Side-chain replacements in a nanobody against ribosomal protein uL23

Target, large ribosomal subunit protein uL23 of Fusobacterium nucleatum subsp. nucleatum: MNVYDIIKKPVVTEKTELLRKEYNKYTFEVHPKANKIEIKKAVEAIFNVKVEDVATINKKPITKRHGMRLYKTQAKKKAIVKLAKENTITYSKEV

Starting nanobody, 113 residues: DVQLQASGGGSVQAGGSLRLSCVASQNNSDFLAMGWYRQVPGSQRERVALIFYNLILYAGSVEGRFTISRDNAKNSIYLQMNNLKPEDSAVYYCRAVDYREYWGQGTQVTVSS

Co-folded model of the target and the binder:
């Protein structure tokens, strides 16, 4: 799998911000088929940081209704990535 | 294909400032990440600053002195380098990432004591 296709975008919520500030853990949406080893390599390749740990969260498709129509959500995968203490990422307010 | 054109390097005295610019070619795609790296002879290229969405990463040695910015309308990134030190002397390369990575040709920064 192409390393640059693995990490999709950052996930920023009140909970993920707490993890970042308290534990140096960063949450990303990742390719659904990516494993922990591939995710670690991708983060290290994109950001040039040392990754200490990776946890993954799978969000299975569920059936939902929109009016009279039924549909399935897409499978999604999140990764919580712990960086080495000396590596921190900050947020830009606006670009 | 994508071409990155870096400029703004030069020679300055310690404590001085420089502003680097990097412009992506007109056949650009939206980039996942863009940033600045530097290399001195005999060493590996190191990350100076990187933008990924709204996340920004600086090397510890430049934090507080360097500021990266991005102008999407001009497909450009910039590096404002303040309070320059002799150890900041290097060739500075811009990097852009989409489904692969792209590198500019580099621009020399020399800081004399």

Residues are numbered sequentially along each chain, not by an antibody scheme. All structures and effects described here were predicted by a structural model and have not been verified by experiment.

The site combined the target's helical residues Y4 and A45 to F47, strand residues including K8 to P10 and F28, and loops bearing N2, N48 and T88 to S92. The nanobody's CDR2 covered the hydrophobic surface around target P10, F28, F47 and I89 and paired its backbone with target T90 and S92. CDR3 met target N2, Y4, A45 and I46, while framework residues Y37 and R47 hydrogen-bonded to target N48. Each mutant was made from, and compared with, the best design so far, called the incumbent.

The first mutant carried L57W, at a CDR2 leucine that rested on target F47 and I89. Against the starting design, it likely lost on binding by a wide margin. No reliable complex was predicted, perhaps because the indole was too bulky for the space leucine had filled.

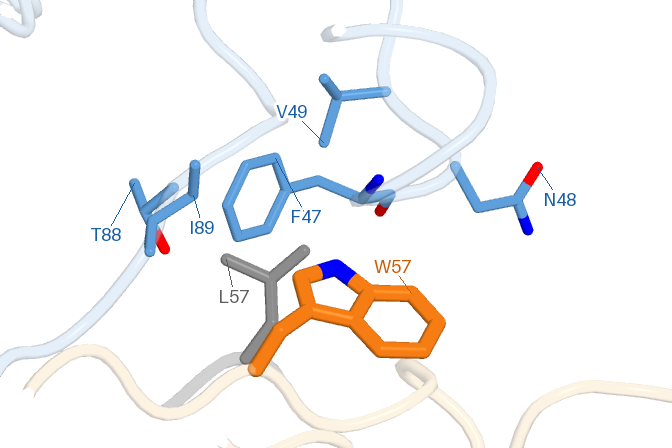
L57W near target F47, T88 and I89, with the old side chain gray, the new one orange and target residues blue. The close-ups each come from a single predicted structure, whose polar contacts are dashed; the text goes by what most predictions agree on, which may be fewer bonds.

Y53N and L55R came together in CDR2. Y53 had touched target K9 and P10 and hydrogen-bonded to the K8 backbone, while L55 lay against target P10, F28, I89 and Y91. Predicted binding got much worse, and the nanobody's placement became uncertain. A charge in a hydrophobic patch or the loss of the tyrosine ring could each have been responsible.

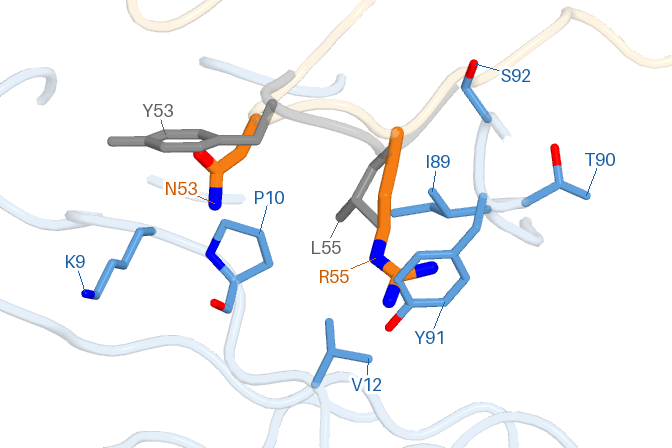
L55R and Y53N, overlaid on the earlier pose, near target K9, P10, I89 and Y91.

In CDR3, Y99T was paired with E101Y. The backbone of Y99 had hydrogen-bonded to target N2, and E101 had both leaned on and hydrogen-bonded to target Y4. Modeling suggested that the pair greatly loosened binding. No dependable pose emerged. Tyrosine may have been a poor substitute for the carboxylate beside Y4, though neither replacement was tested alone.

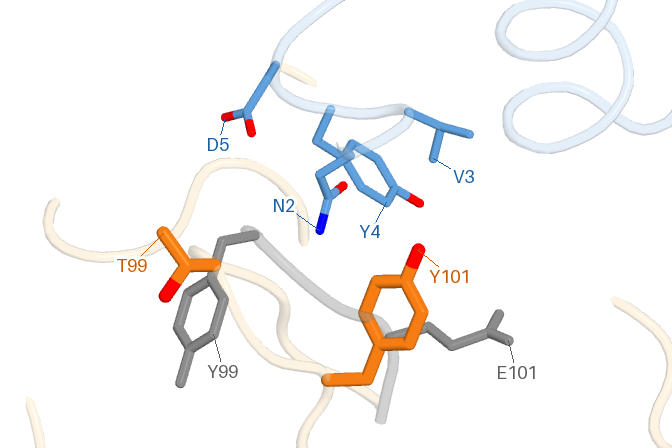
E101Y and Y99T beside target N2, Y4 and D5.

N54K and Y99F altered two residues that bonded through their backbones, to target S92 and N2 respectively. Against the incumbent, this mutant likely lost heavily on binding. The model could not place it with confidence. Both new residues could in principle make the same backbone bonds, so the contacts did not explain the loss.

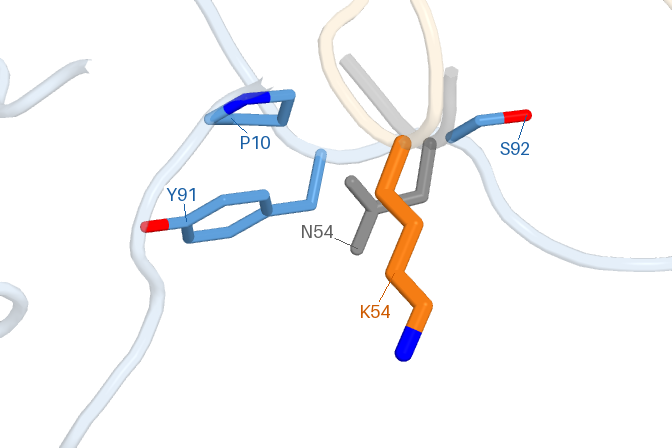
N54K beside target P10, Y91 and S92.

L57N and E101D changed the leucine on target F47 and I89 and the glutamate bonded to target Y4. Binding was predicted to get far worse, with no settled pose. Asparagine may have been too polar for that surface, or aspartate, a carbon shorter than glutamate, may have fallen short of Y4.

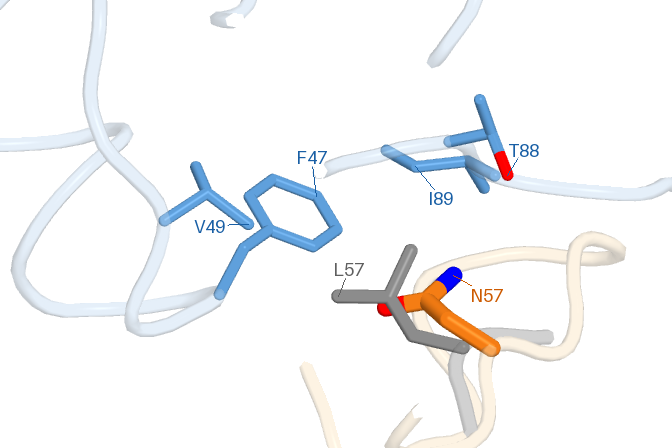
L57N, overlaid on the earlier pose, near target F47, T88 and I89.

F52Y added a hydroxyl to the CDR2 ring lodged among target K9, P10, F28, I46 and F47, while E101R reversed the charge beside target Y4. The model indicated much looser binding and gave no trustworthy arrangement. Burying a hydroxyl without a partner is costly, but the arginine could equally have been at fault.

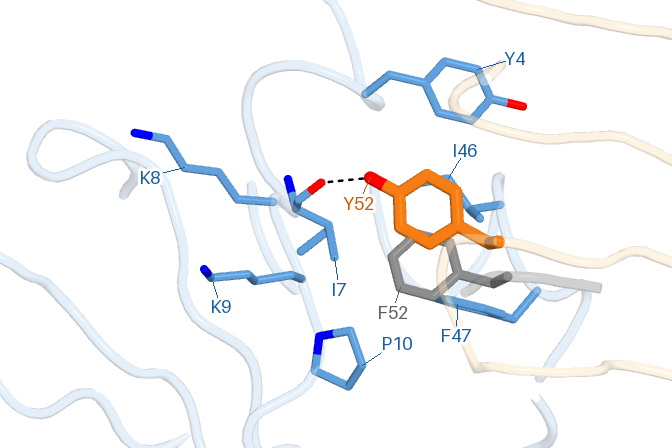
F52Y among target K9, P10, I46 and F47.

L55M replaced the leucine lying against target P10, F28, I89 and Y91. Against the incumbent, it likely won on binding. Methionine kept those neighbors and also reached target Y26. Its longer, unbranched chain presumably fitted the patch more closely while staying nonpolar, unlike the earlier arginine. L55M was carried forward.

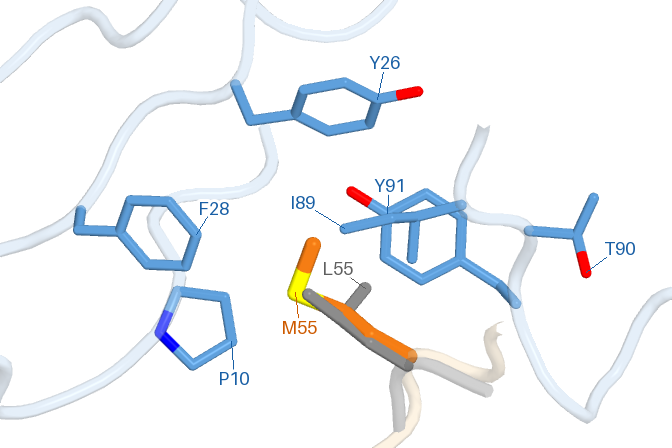
L55M among target P10, Y26, F28, I89 and Y91.

L57T was made in the new incumbent, where L57 touched target T88 and I89. Predicted binding got much worse. Threonine stayed on I89 and hydrogen-bonded to the T88 backbone. Elsewhere, binder R47 settled against target N48, L50 reached target I46, and R95 bonded to target Y4. However, binder Y37 let go of target N48, and I56 lost one of its bonds to target T90. Those losses, with the smaller nonpolar side chain, may have outweighed the gains.

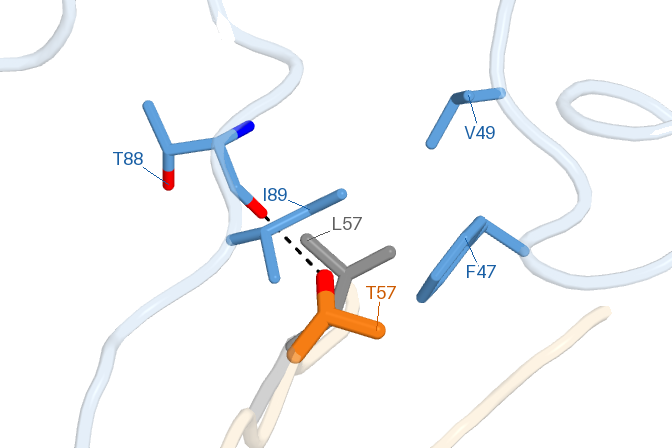
L57T near target F47, T88 and I89.

I56P changed a CDR2 residue that touched target S92 and paired its backbone with target T90. Modeling suggested sharply loosened binding, without a well-defined complex. Proline has no amide hydrogen and restricts the backbone, so it probably disrupted the strand-like pairing.

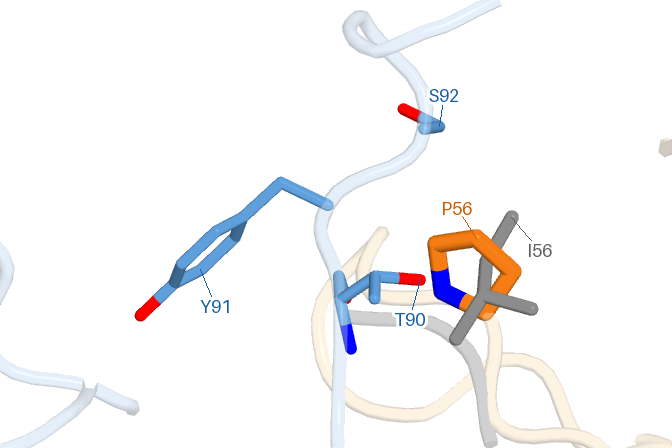
I56P, overlaid on the earlier pose, along target T90, Y91 and S92.

N54E was combined with L57T. N54 had touched target Y91 and paired with the S92 backbone, while L57 lay on target T88 and I89. The mutant likely lost to the incumbent on binding, and by a long way. Its pose was uncertain. L57T had been costly alone but had kept a defined pose, so the glutamate may have added to the damage.

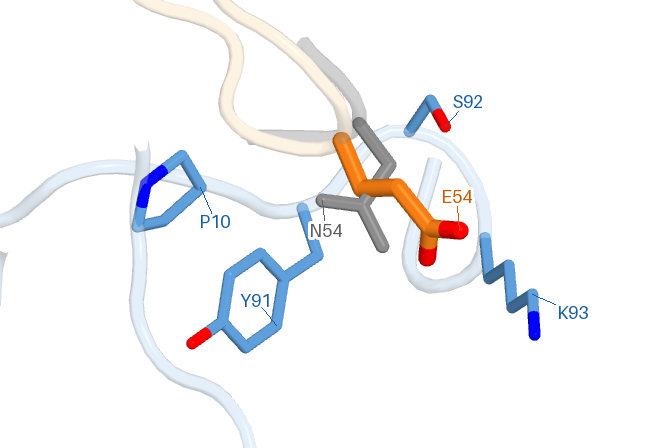
N54E near target Y91, S92 and K93.

R95E replaced the CDR3 arginine that hydrogen-bonded to the backbone of target A45 and I46. Here computed binding got far worse. The nanobody adopted a different pose, in which E95 made no lasting contact. Backbone carbonyls near a helix end welcome hydrogen-bond donors and positive charge, and glutamate probably failed because it offered neither.

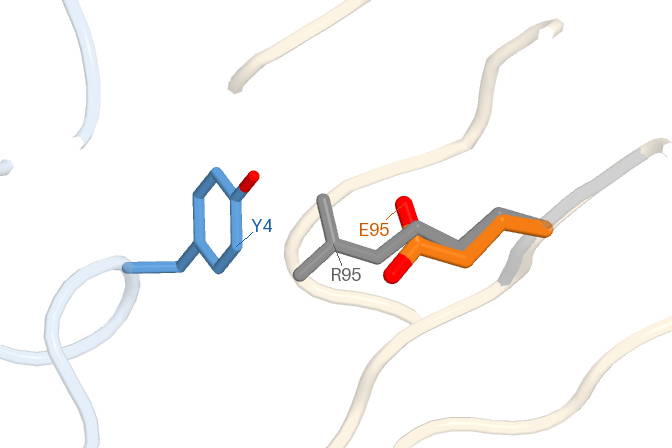
R95E near target Y4, with the old binder overlaid on the new pose.

L50Y put an aromatic ring in place of the CDR2 leucine touching target F47. The model pointed to far looser binding and found no convincing placement. Aromatic rings often pair well, but there may have been too little room here for a larger, more rigid side chain.

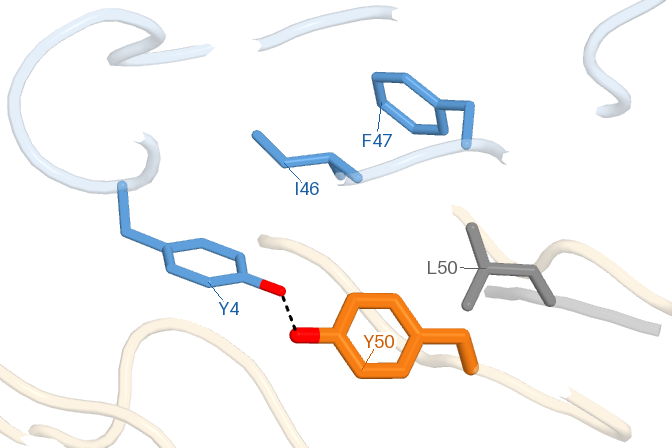
L50Y near target Y4, I46 and F47.

L57T was next paired with V97I, changing the leucine on target T88 and I89 and the CDR3 valine on target Y4. The mutant likely tied on binding, and the incumbent was kept. T57 again touched target I89 and bonded to the T88 backbone, while I97 spanned target Y4 and I46. Binder L50 also reached target I46, and R95 bonded to target Y4. Since L57T alone had fared so poorly, isoleucine's extra carbon apparently compensated from another part of the interface.

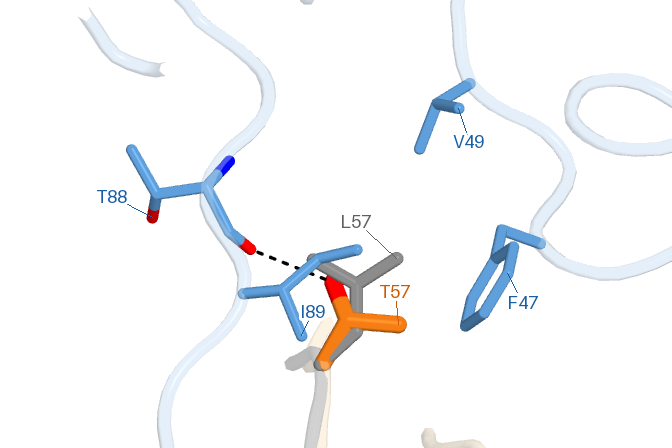
L57T beside target F47, V49, T88 and I89.

R95K and Y99R altered the CDR3 residues bonded to the target's A45 and I46 backbone and to its N2. Binding was expected to get much worse, and no clear pose was found. Lysine kept the charge but may have lacked arginine's reach and broad hydrogen-bonding group. Its effect could not be separated from that of Y99R.

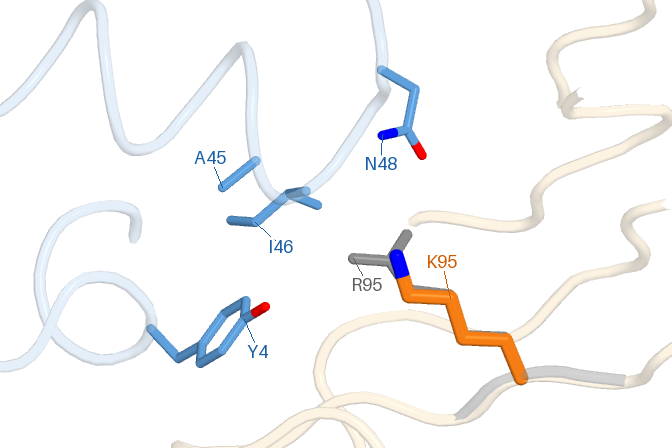
R95K, overlaid on the earlier pose, near target A45, I46 and N48.

L50W and F52W enlarged two CDR2 residues that shared target F47, with F52 also touching target I7, K9, P10 and F28. Modeling suggested that binding loosened greatly, leaving the complex unresolved. Two indoles probably crowded this surface, in keeping with the result for L50Y.

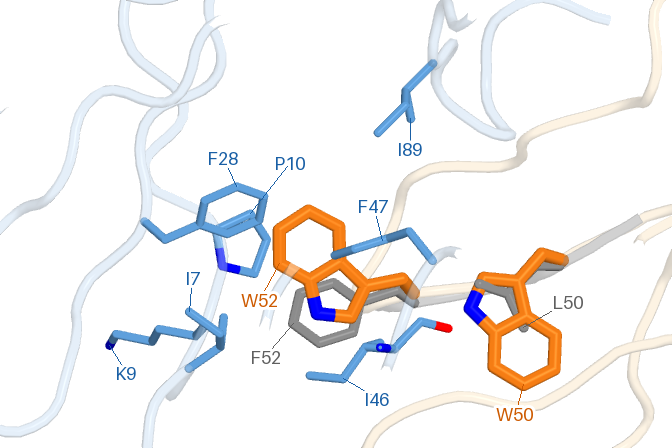
F52W and L50W, overlaid on the earlier pose, among target P10, F28, I46 and F47.

N28I was made together with V97I. N28, in CDR1, had no persistent contact with the target, and V97 lay on target Y4. Against the incumbent, the pair likely won on binding. I28 likewise formed no stable contact, whereas I97 touched both target Y4 and I46. Once more, binder L50 reached target I46 and R95 bonded to target Y4. The contacts and the earlier rescue of L57T pointed to fuller packing by I97, although an indirect contribution from N28I could not be excluded. Both replacements were carried forward alongside L55M.

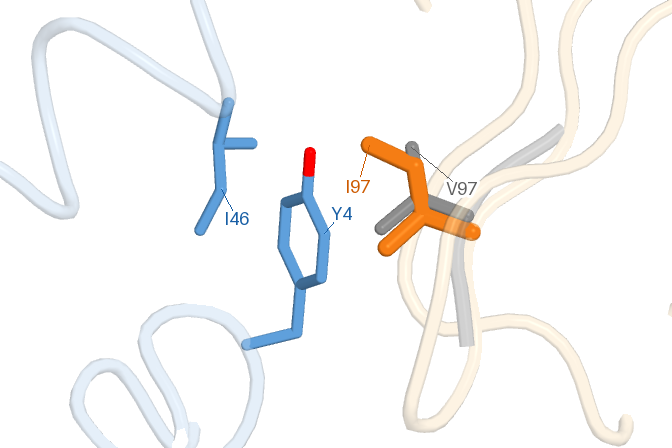
V97I beside target Y4 and I46.

L32Y and Y99D changed a CDR1 leucine that only grazed target Y4, I7, K8 and I46, and the tyrosine whose backbone bonded to target N2. Predicted binding got far worse, with no reliable pose. Tyrosine at 32 may have overfilled a narrow gap, or position 99 may have needed its original side chain in a way the contacts did not show.

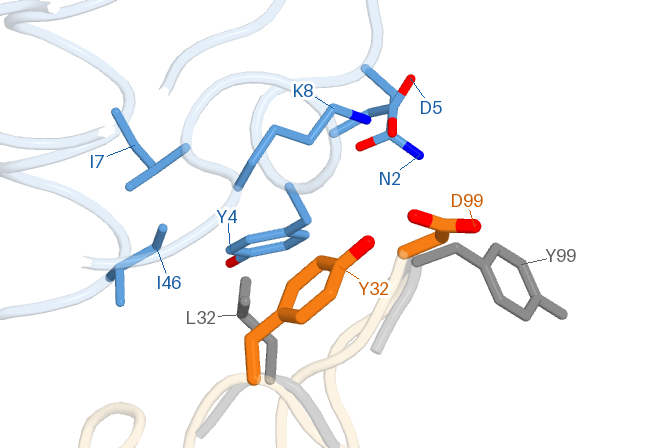
L32Y and Y99D, overlaid on the earlier pose, near target N2, Y4, I7, K8 and I46.

F52I exchanged the ring among target I7, K9, P10, F28 and F47 for a branched aliphatic chain. The model suggested much looser binding and could not settle on a placement. Isoleucine probably lacked the reach and flat face needed to span those residues.

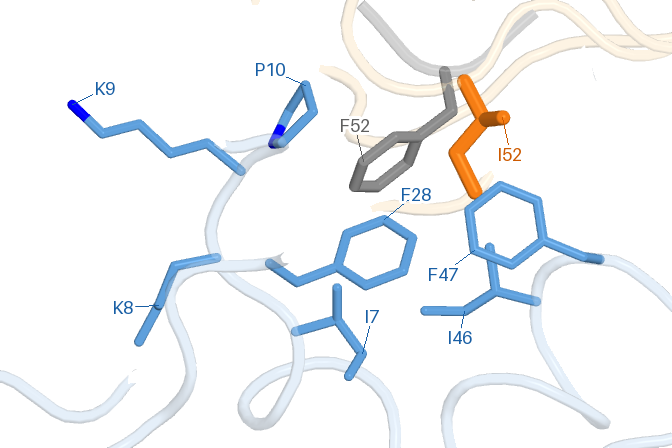
F52I, overlaid on the earlier pose, among target I7, K9, P10, F28 and F47.

F52L put leucine in place of the same ring, amid the same neighbors. Against the incumbent, it likely lost on binding by a large margin. L52 retained only target F47, and binder Y53 lost its hydrogen bond to the target's K8 backbone. Hydrophobicity alone seemed insufficient, and the ring may also have held the adjoining part of CDR2 in position.

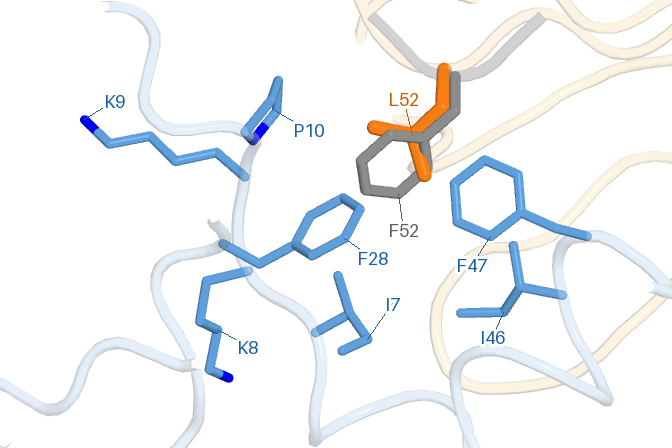
F52L among target I7, K8, K9, P10, F28 and F47.

The best design overall carried N28I, L55M and V97I: DVQLQASGGGSVQAGGSLRLSCVASQNISDFLAMGWYRQVPGSQRERVALIFYNMILYAGSVEGRFTISRDNAKNSIYLQMNNLKPEDSAVYYCRAIDYREYWGQGTQVTVSS

It was predicted to bind far better than the starting nanobody, and its interface was modeled with confidence. Binder R95 now bonded to target Y4 and N48 as well as the A45 and I46 backbone. M55 no longer touched target Y26, so that contact was a doubtful explanation for methionine's advantage.

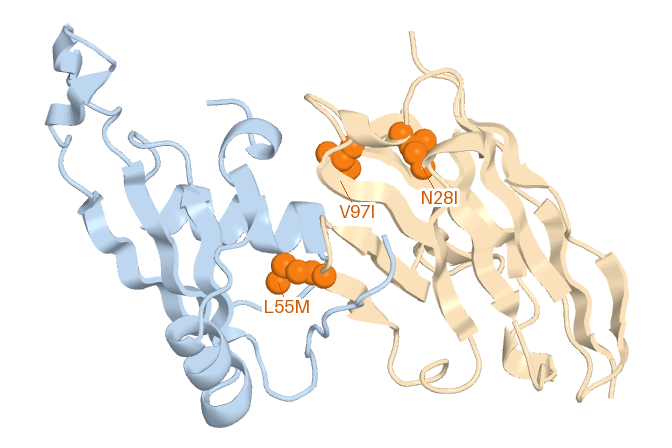
The final complex, with the target pale blue, the binder pale orange, and the side chains from N28I, L55M and V97I as orange spheres.

Against this target, the predictions favored a closely fitted, nonpolar CDR2 face over target P10, F28, F47 and I89. That meant phenylalanine at binder position 52, flexible methionine at 55, and leucines at 50 and 57, with the backbone at 54 and 56 free to pair with target S92 and T90. In CDR3 they favored arginine at 95 to donate hydrogen bonds to the helix end, and isoleucine at 97 to bridge target Y4 and I46. Binder Y53, N54, Y99 and E101 appeared worth keeping, though they were only ever changed in double mutants. The predictions argued against larger rings at 50 or 57, aliphatic substitutes at 52, proline at 56, small polar residues at 57 and negative charge at 95. At the interface, the changes they rewarded were modest extensions of side chains that were already nonpolar and already touching the target.